# Interface edits in a minibinder against a CBM39 domain

The starting design is a 74-residue minibinder that lays a four-stranded sheet against the CBM39 domain of the β-1,3-glucan-binding protein from *Plodia interpunctella*. All structures and effects on binding described here are computed predictions, not measurements.

Target sequence: YVVPSAKLEAIYPKGLRVSIPDDGFSLFAFHGKLNEEMDGLEAGHWARDITKPKEGRWTFRDRNVKLKLGDKIYFWTYVIKDGLGYRQDNGEWTVTEFVN

Starting binder sequence: MKVKFSYNEDDEENVLRTLLQFKVESLEDFIEMLKLIKEAYEKVKKDYPDYEPSLRIVKFSDGYLADILAKKKN

Here is the predicted structure of the unmutated complex.
């Protein structure tokens, strides 16, 4: 099974939104750092569990972080599907635009 | 057996999170992993009596993750 890639969005004037489409998960976990590489599968500055999907997506949102162009987010995620964990490793995303 | 540990405090959510990662290659490794998880869980419970710990163990294709999430009691 291949985990859906996380979608990251920088929100104007502030915020981070991270989501994946639902595919029968019981958990979506996001672990990330701003402008700092992850040391393996560490907890990170963001260590968040999403326990319910909404409108077909599993979404984490930080409403307080202010991102700027060129900021980089290093992350890893996992889902639980049928009692097993599946990971997206070595995630890296750069802010190139903002959404409302 | 190789074990990696990570700890995070979230003061806004009143949550402490301890992650342990294990690469398990034998039954002996699995037993040792369970011992280490138990020790970590009991230590969190003892050291942070105002927090209620929970435990999630997740099996991946290449090992295990233990996630000890301690939430401050109301």
């Amino acid at each position: 099974y291949v985990v859906p890639s996380a979608k990251l969005e920088a929100i104007y004037p502030k915020g981070l939104r991270v989501s994946i489409p639902d595919d029968g998960f019981s958990l979506f976990a996001f672990h990330g750092k701003l402008n700092e590489e992850m040391d393996g599968l560490e907890a990170g500055h963001w260590a968040r569990d999403i326990t319910k999907p909404k409108e077909g997506r599993w979404t984490f949102r930080d409403r307080n972080v202010k991102l700027k162009l060129g900021d980089k987010i290093y992350f890893w995620t996992y889902v639980i599907k049928d009692g097993l964990g599946y990971r997206q490793d070595n995630g890296e995303w750069t802010v190139t635009e903002f959404v409302n | 057996m190789k074990v990696k540990f990570s700890y995070n405090e979230d003061d806004e959510e009143n949550v402490l999170r301890t992650l342990l990662q294990f690469k398990v290659e034998s039954l002996e490794d699995f037993i040792e992993m369970l011992k280490l998880i138990k020790e970590a869980y009991e230590k969190v419970k003892k050291d942070y009596p105002d927090y209620e710990p929970s435990l999630r163990i997740v099996k991946f294709s290449d090992g295990y993750l233990a996630d000890i999430l301690a939430k401050k009691k109301n």

Target residues are labelled as such, and all others belong to the binder. On strand 1, K4 and D10 form salt bridges with target D39 and R48, while S6 and N8 hydrogen-bond to the target loop between them. L19 and Q21 meet that loop from strand 2. R17 and R56 pair with target D49, which also lies near the acidic D67. V58, F60 and L65 gather around target Y78, K59 forms a backbone hydrogen bond with target G85, and D62 pairs with target R87.

Each variant is built on the incumbent, the best design so far, and compared with it. Edits carry forward only when a variant becomes the incumbent.

## 1. N8K+N14G+D67T

Predicted affinity is essentially unchanged. Position 8 moves its hydrogen bond from the backbone of target G44 to that of H45 and reaches target A47. T67 removes a negative charge near target D49, while position 14 makes no steady contact. Together, these plausible changes bring no net benefit.

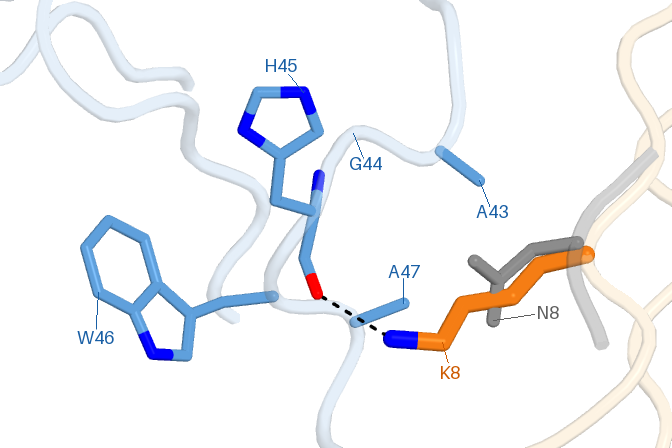
N8K beside target A43 to A47, with the old side chain gray, the new one orange and target residues blue. Only one of the repeated predictions is pictured each time, with dashes for its possible hydrogen bonds; the text follows the consensus of the predictions, so the two can differ.

## 2. N8Q+L19F+E25F

This variant scores level with the incumbent. Q8 keeps the bond to target G44, and position 25 stays off the interface. F19 extends beyond target A43 to H31, E42 and W76, but S6 loses its hold on the target loop, possibly cancelling the added packing.

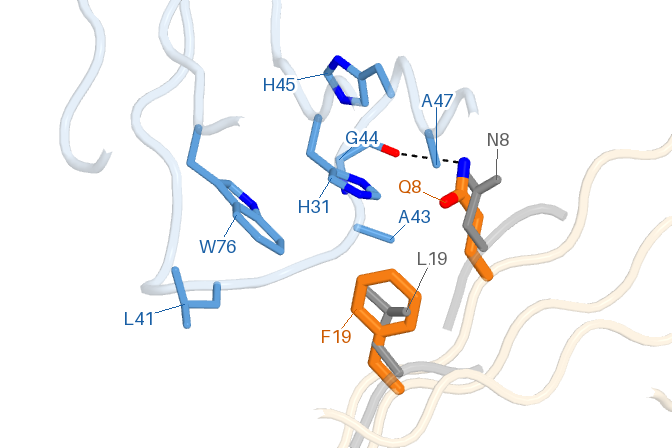
L19F and N8Q with target H31, A43, G44 and W76.

## 3. N8G+K59F

The predicted effect is neutral. G8 gives up the bond to target G44, while E12 gains a salt bridge with target R48. Like the lysine it replaces, F59 rests against target L84 and bonds to G85, as expected for a hydrogen bond made by the main chain.

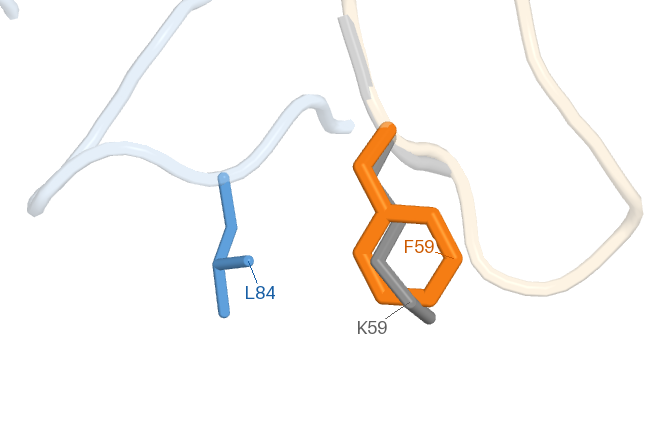
K59F next to target L84.

## 4. K4E+L16K+M33I

Predicted affinity falls. E4 loses the salt bridge, hydrogen bond and packing that lysine makes with target D39, and only grazes target L41. Charge reversal is a likely cause, although the edits at 16 and 33, outside the interface, could affect the binder's fold.

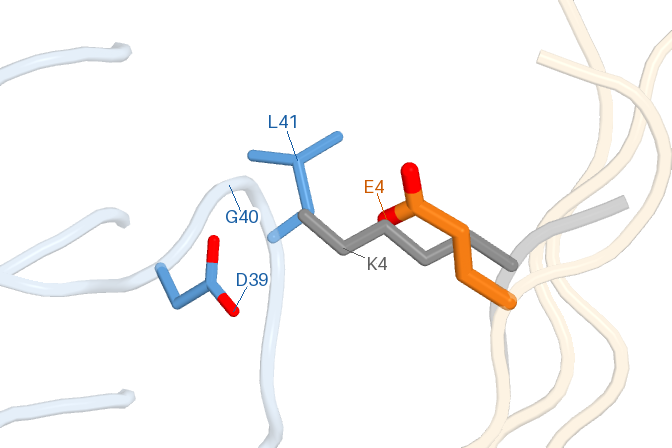
K4E near target D39, G40 and L41.

## 5. Y7F+Q21N+D67T

Predicted affinity rises, and this variant becomes the incumbent. The shorter N21 preserves the packing and backbone bond at target L41, and position 7 has no steady contact. T67 removes the like charge near target D49, while R17 and R56 gain hydrogen bonds to target A47 and Y78. Reduced repulsion may help, but D67T also occurs in the neutral variant 1 and cannot take sole credit.

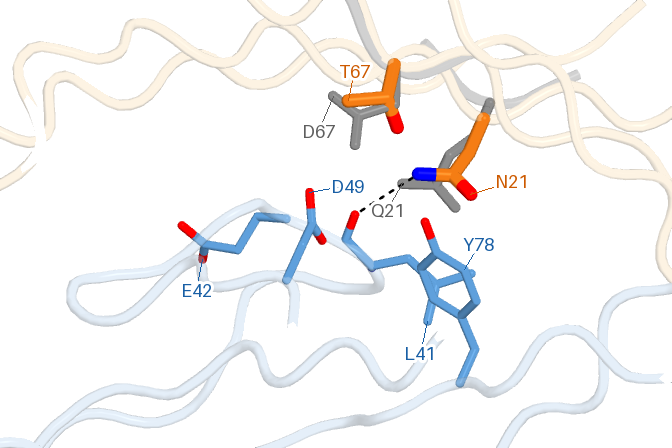
Q21N and D67T with target L41, E42, D49 and Y78.

## 6. K59W+F60E

The predicted effect is strongly negative, and the binder can no longer be placed reliably. In the incumbent, F60 lies against target Y78, G85, Y86 and R87. A carboxylate probably substitutes poorly for that ring, though the bulky W59 may contribute.

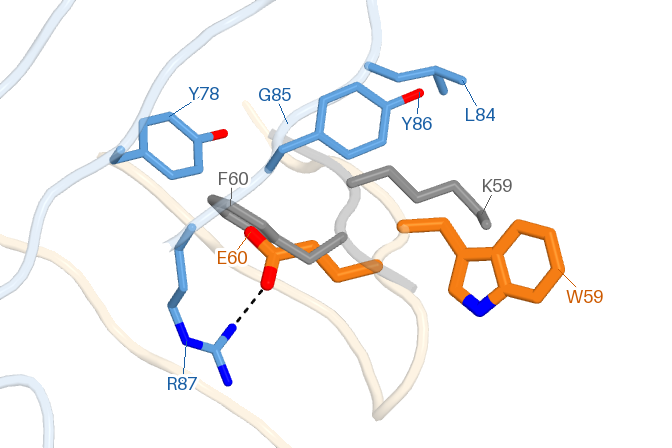
F60E and K59W with target Y78 and L84 to R87.

## 7. N21F+R56E

This variant scores below the incumbent. E56 loses arginine's contacts with target L27 and Y78, and confronts target D49 with a like charge in place of a salt bridge. F21 reaches target R87 but cannot hydrogen-bond to target L41 through its side chain. The binder shifts position, plausibly in response to these losses.

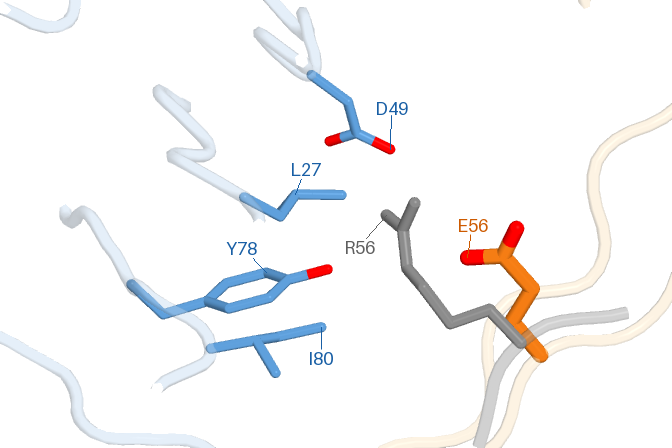
R56E among target L27, D49, Y78 and I80.

## 8. F5E+N8K+V24P

Predicted affinity increases, and all three edits carry forward. K8 bonds to the backbone of target H45 instead of G44 and lies along target A43 and A47, although R17 loses its salt bridge with target D49. Positions 5 and 24 have no steady target contact. Since variant 1 also contains N8K, the gain may depend on the background or on indirect effects of the other edits.

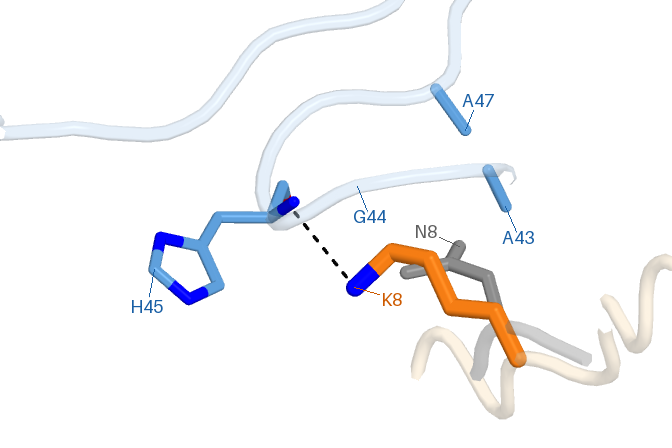
N8K alongside target A43, G44, H45 and A47.

## 9. K8L+L19F

The variant is inferior by the score. L8 loses the hydrogen bond to target H45 and only brushes nearby residues. F19 exchanges target W76 for H31 and A47, and S6 again releases the target loop. The new aromatic packing apparently does not repay the lost polar contacts.

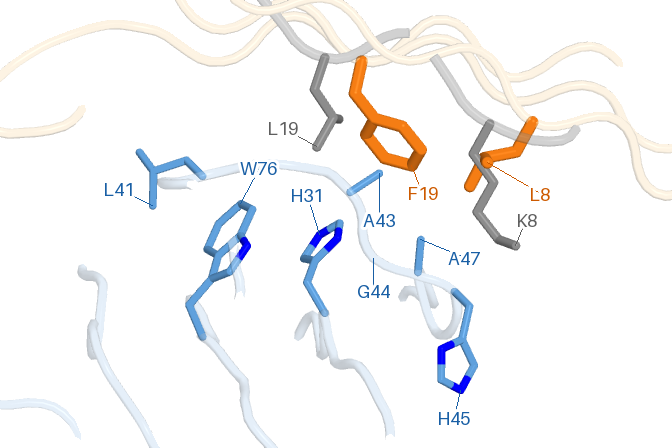
L19F and K8L with target H31, A43, H45, A47 and W76.

## 10. R56E+L65F

Predicted affinity falls sharply. E56 again replaces arginine's contacts with a negative charge beside target D49, and both S6 and K8 lose bonds to the target backbone. F65 touches target W76 as well as Y78. The charge reversal, shared with variant 7, is the likelier cause.

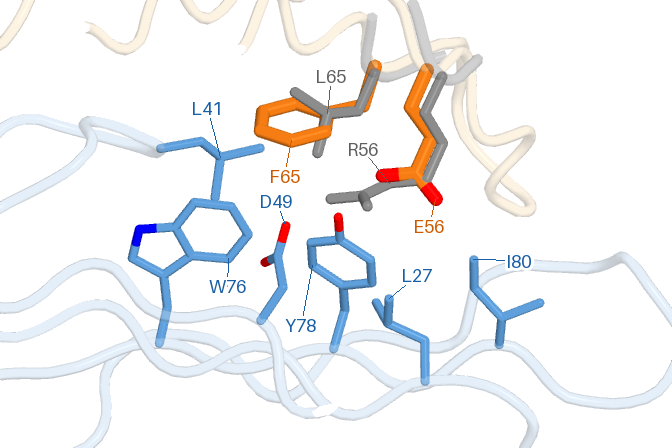
R56E and L65F with target L27, D49, W76 and Y78.

## 11. K8Q+L19F+N21E

This combination scores far below the incumbent. Q8 retains the bond to target H45 but not the packing on A43 and A47. F19 leaves target W76, E21 loses the bond to target L41, and D10 and E13 lose contacts with target R48. Several small losses may be adding up.

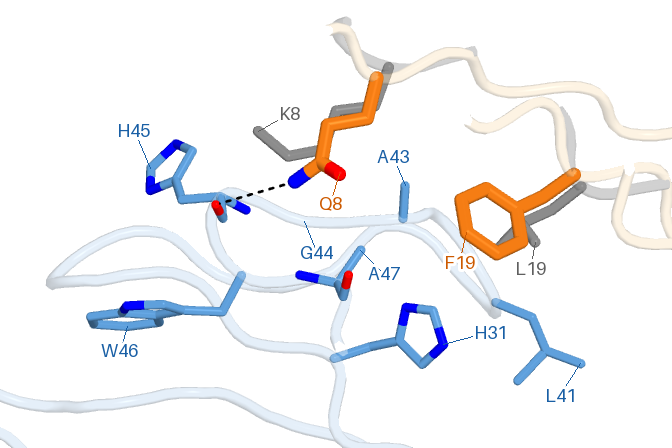
K8Q and L19F near target H31, A43, H45 and A47.

## 12. K4I+K8Q+R56K

Predicted affinity decreases. I4 disengages from target D39, and Q8 loses contact with target A47. K56 preserves the polar interactions with target D49 and Y78 but not the packing against L27. The missing salt bridge at position 4 is a plausible cause, though no edit is isolated.

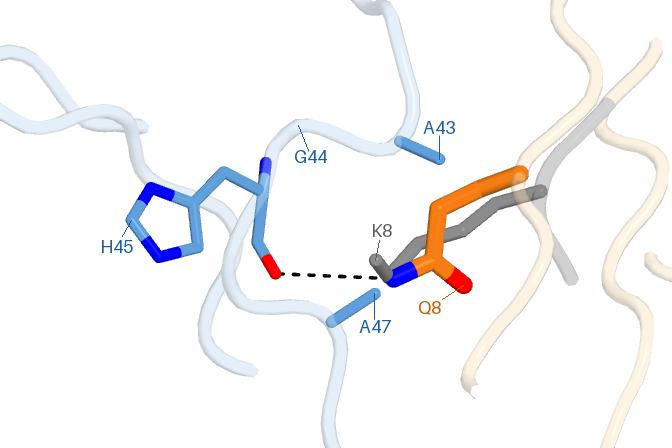
K8Q beside target A43, G44, H45 and A47.

## 13. D11E+N14G+D47E

Predicted affinity stays about the same, so the incumbent remains. None of these positions contacts the target steadily, before or after editing. R17 regains its salt bridge with target D49 and L65 reaches target W76, without evident benefit.

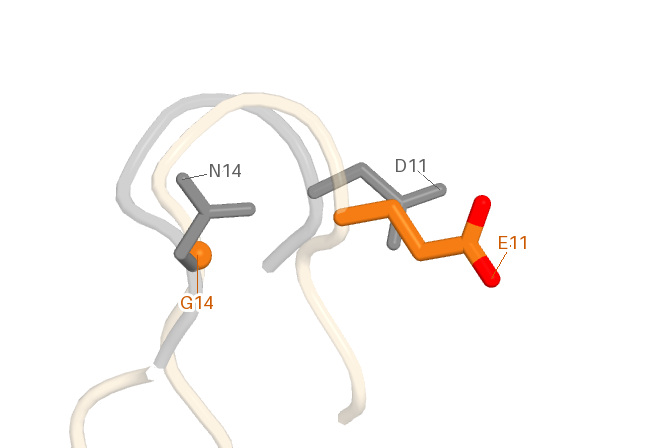
D11E and N14G, with no target residue near enough to draw.

## 14. E13D+L19F+N21Y

The predicted effect is negative. The shorter D13 loses the salt bridge and packing with target R48, suggesting that reach matters as well as charge. Y21 hydrogen-bonds to target R87 instead of L41. F19 again leaves target W76, and K8 lifts away from target A43 and A47.

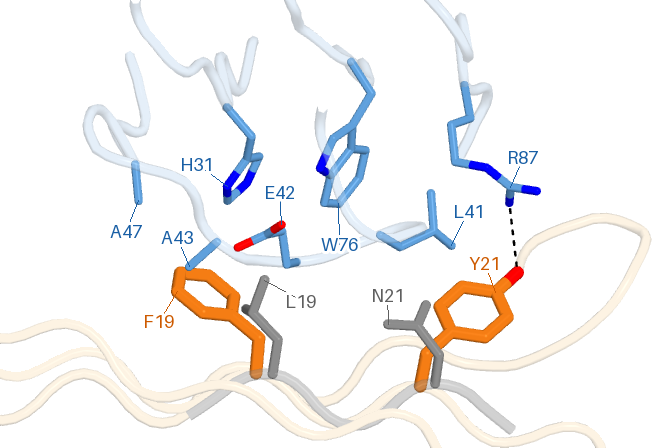
L19F and N21Y with target H31, L41, A43, W76 and R87.

## 15. K4Y+R17I+D62E

This variant is markedly inferior by the score. Y4 and E62 lose the salt bridges to target D39 and R87, respectively. I17 still touches target A47 but no longer bonds to its backbone, and E13 parts from target R48. Losing polar anchors across the site probably explains the size of the drop.

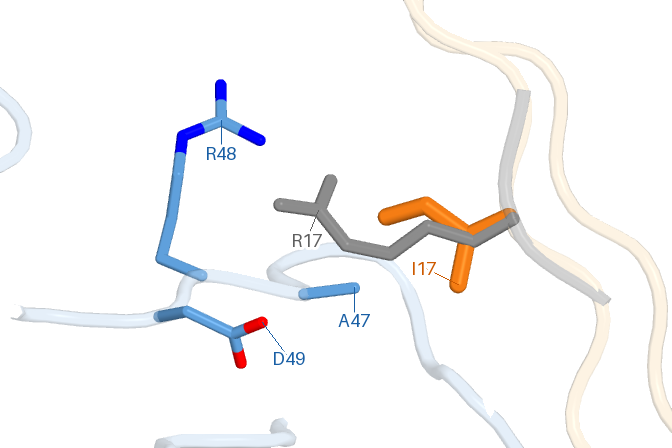
R17I facing target A47, R48 and D49.

## 16. N14G+V15T

The predicted effect is positive, making this the new incumbent. Neither strand 2 position contacts the target steadily. K8 shifts its packing from target A47 to H45, and R17 leaves target R48 to pair with D49. The neutral variant 13 shares both N14G and that R17 change, which points tentatively to V15T, but the contacts do not explain the gain.

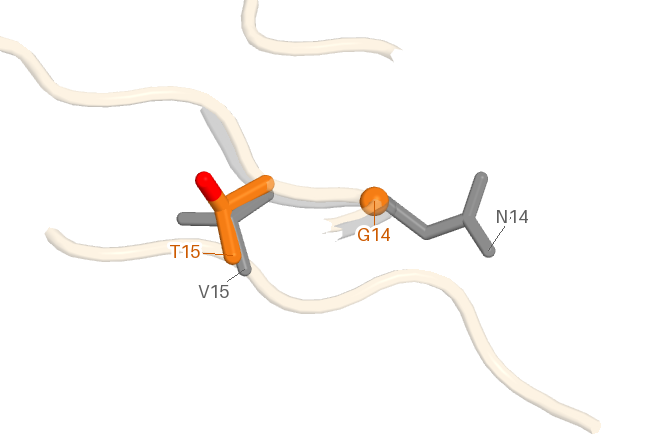
N14G and V15T, with no target residue within drawing range.

## 17. D10W+R56L

Predicted affinity decreases steeply. W10 rests on target R48 without the former salt bridge. L56 touches target I80 but abandons L27, D49 and Y78. Hydrophobic contact seems a poor replacement for charge pairing on this part of the target.

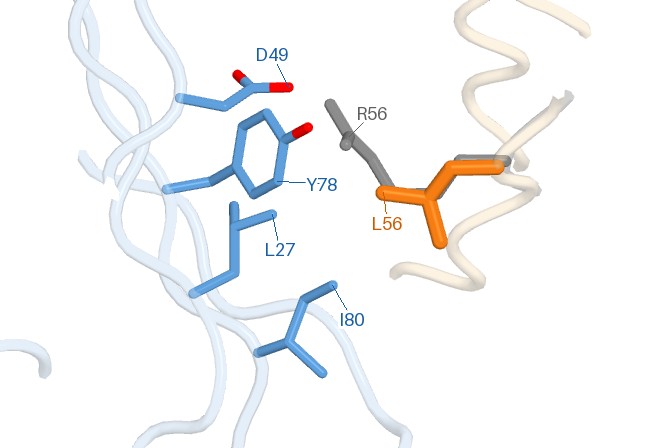
R56L among target L27, D49, Y78 and I80.

## 18. R17D+V58N+F60W

The variant scores far below the incumbent and yields no dependable binding geometry. Judging from the old contacts, D17 would put an acid near target D49, N58 a polar group against target I80, and W60 a larger ring beside target Y78. Any of these could be responsible.

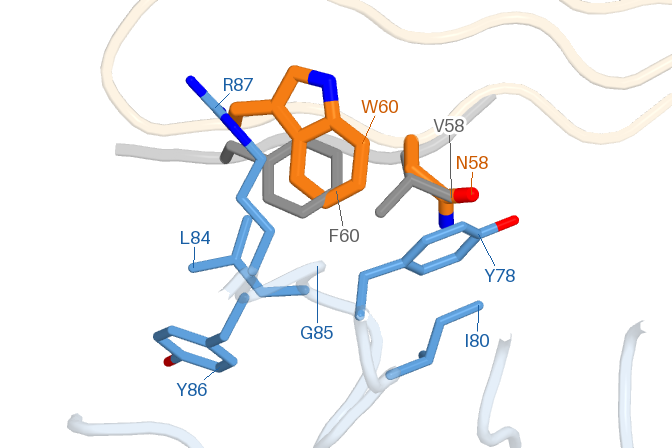
F60W and V58N with target Y78, I80 and L84 to R87.

## The final design and what the target favors

Variant 16 is the best design overall, carrying F5E+Y7F+N8K+N14G+V15T+Q21N+V24P+D67T. It scores far above the start, and its interface is predicted with confidence.

Final binder sequence: MKVKESFKEDDEEGTLRTLLNFKPESLEDFIEMLKLIKEAYEKVKKDYPDYEPSLRIVKFSDGYLATILAKKKN

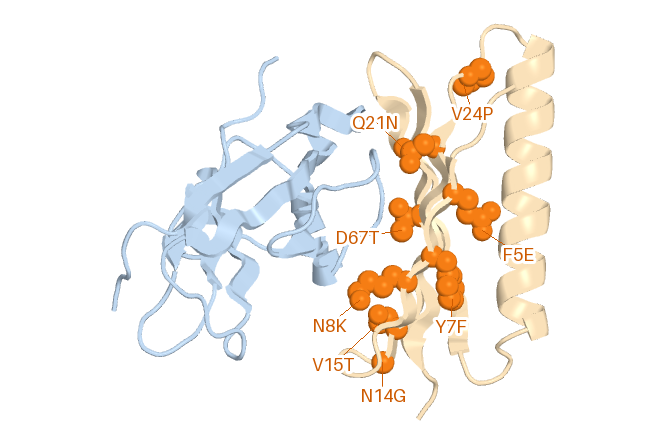
The final complex, with the target pale blue, the binder pale orange and side chains that differ from the start as orange spheres.

Because every variant combines edits, preferences at single positions remain inferences. The predictions favor complementary charges: K4 for target D39, D10 and E13 for target R48, D62 for target R87, and R17 and R56 for target D49, with a neutral residue nearby at 67. They also favor a hydrophobic group of V58, F60 and L65 over target W76, Y78 and I80, beside the backbone bond from position 59. Along the target loop and the adjoining strand, the preferred set is a small polar S6, a long K8, an aliphatic L19 and a hydrogen-bonding amide at 21.

The predictions argue against acids at 4, 17, 56 or 60, against trading salt bridges for hydrophobic bulk, and against aromatic rings at 19 or 21, which add contacts but never appear in an improved variant.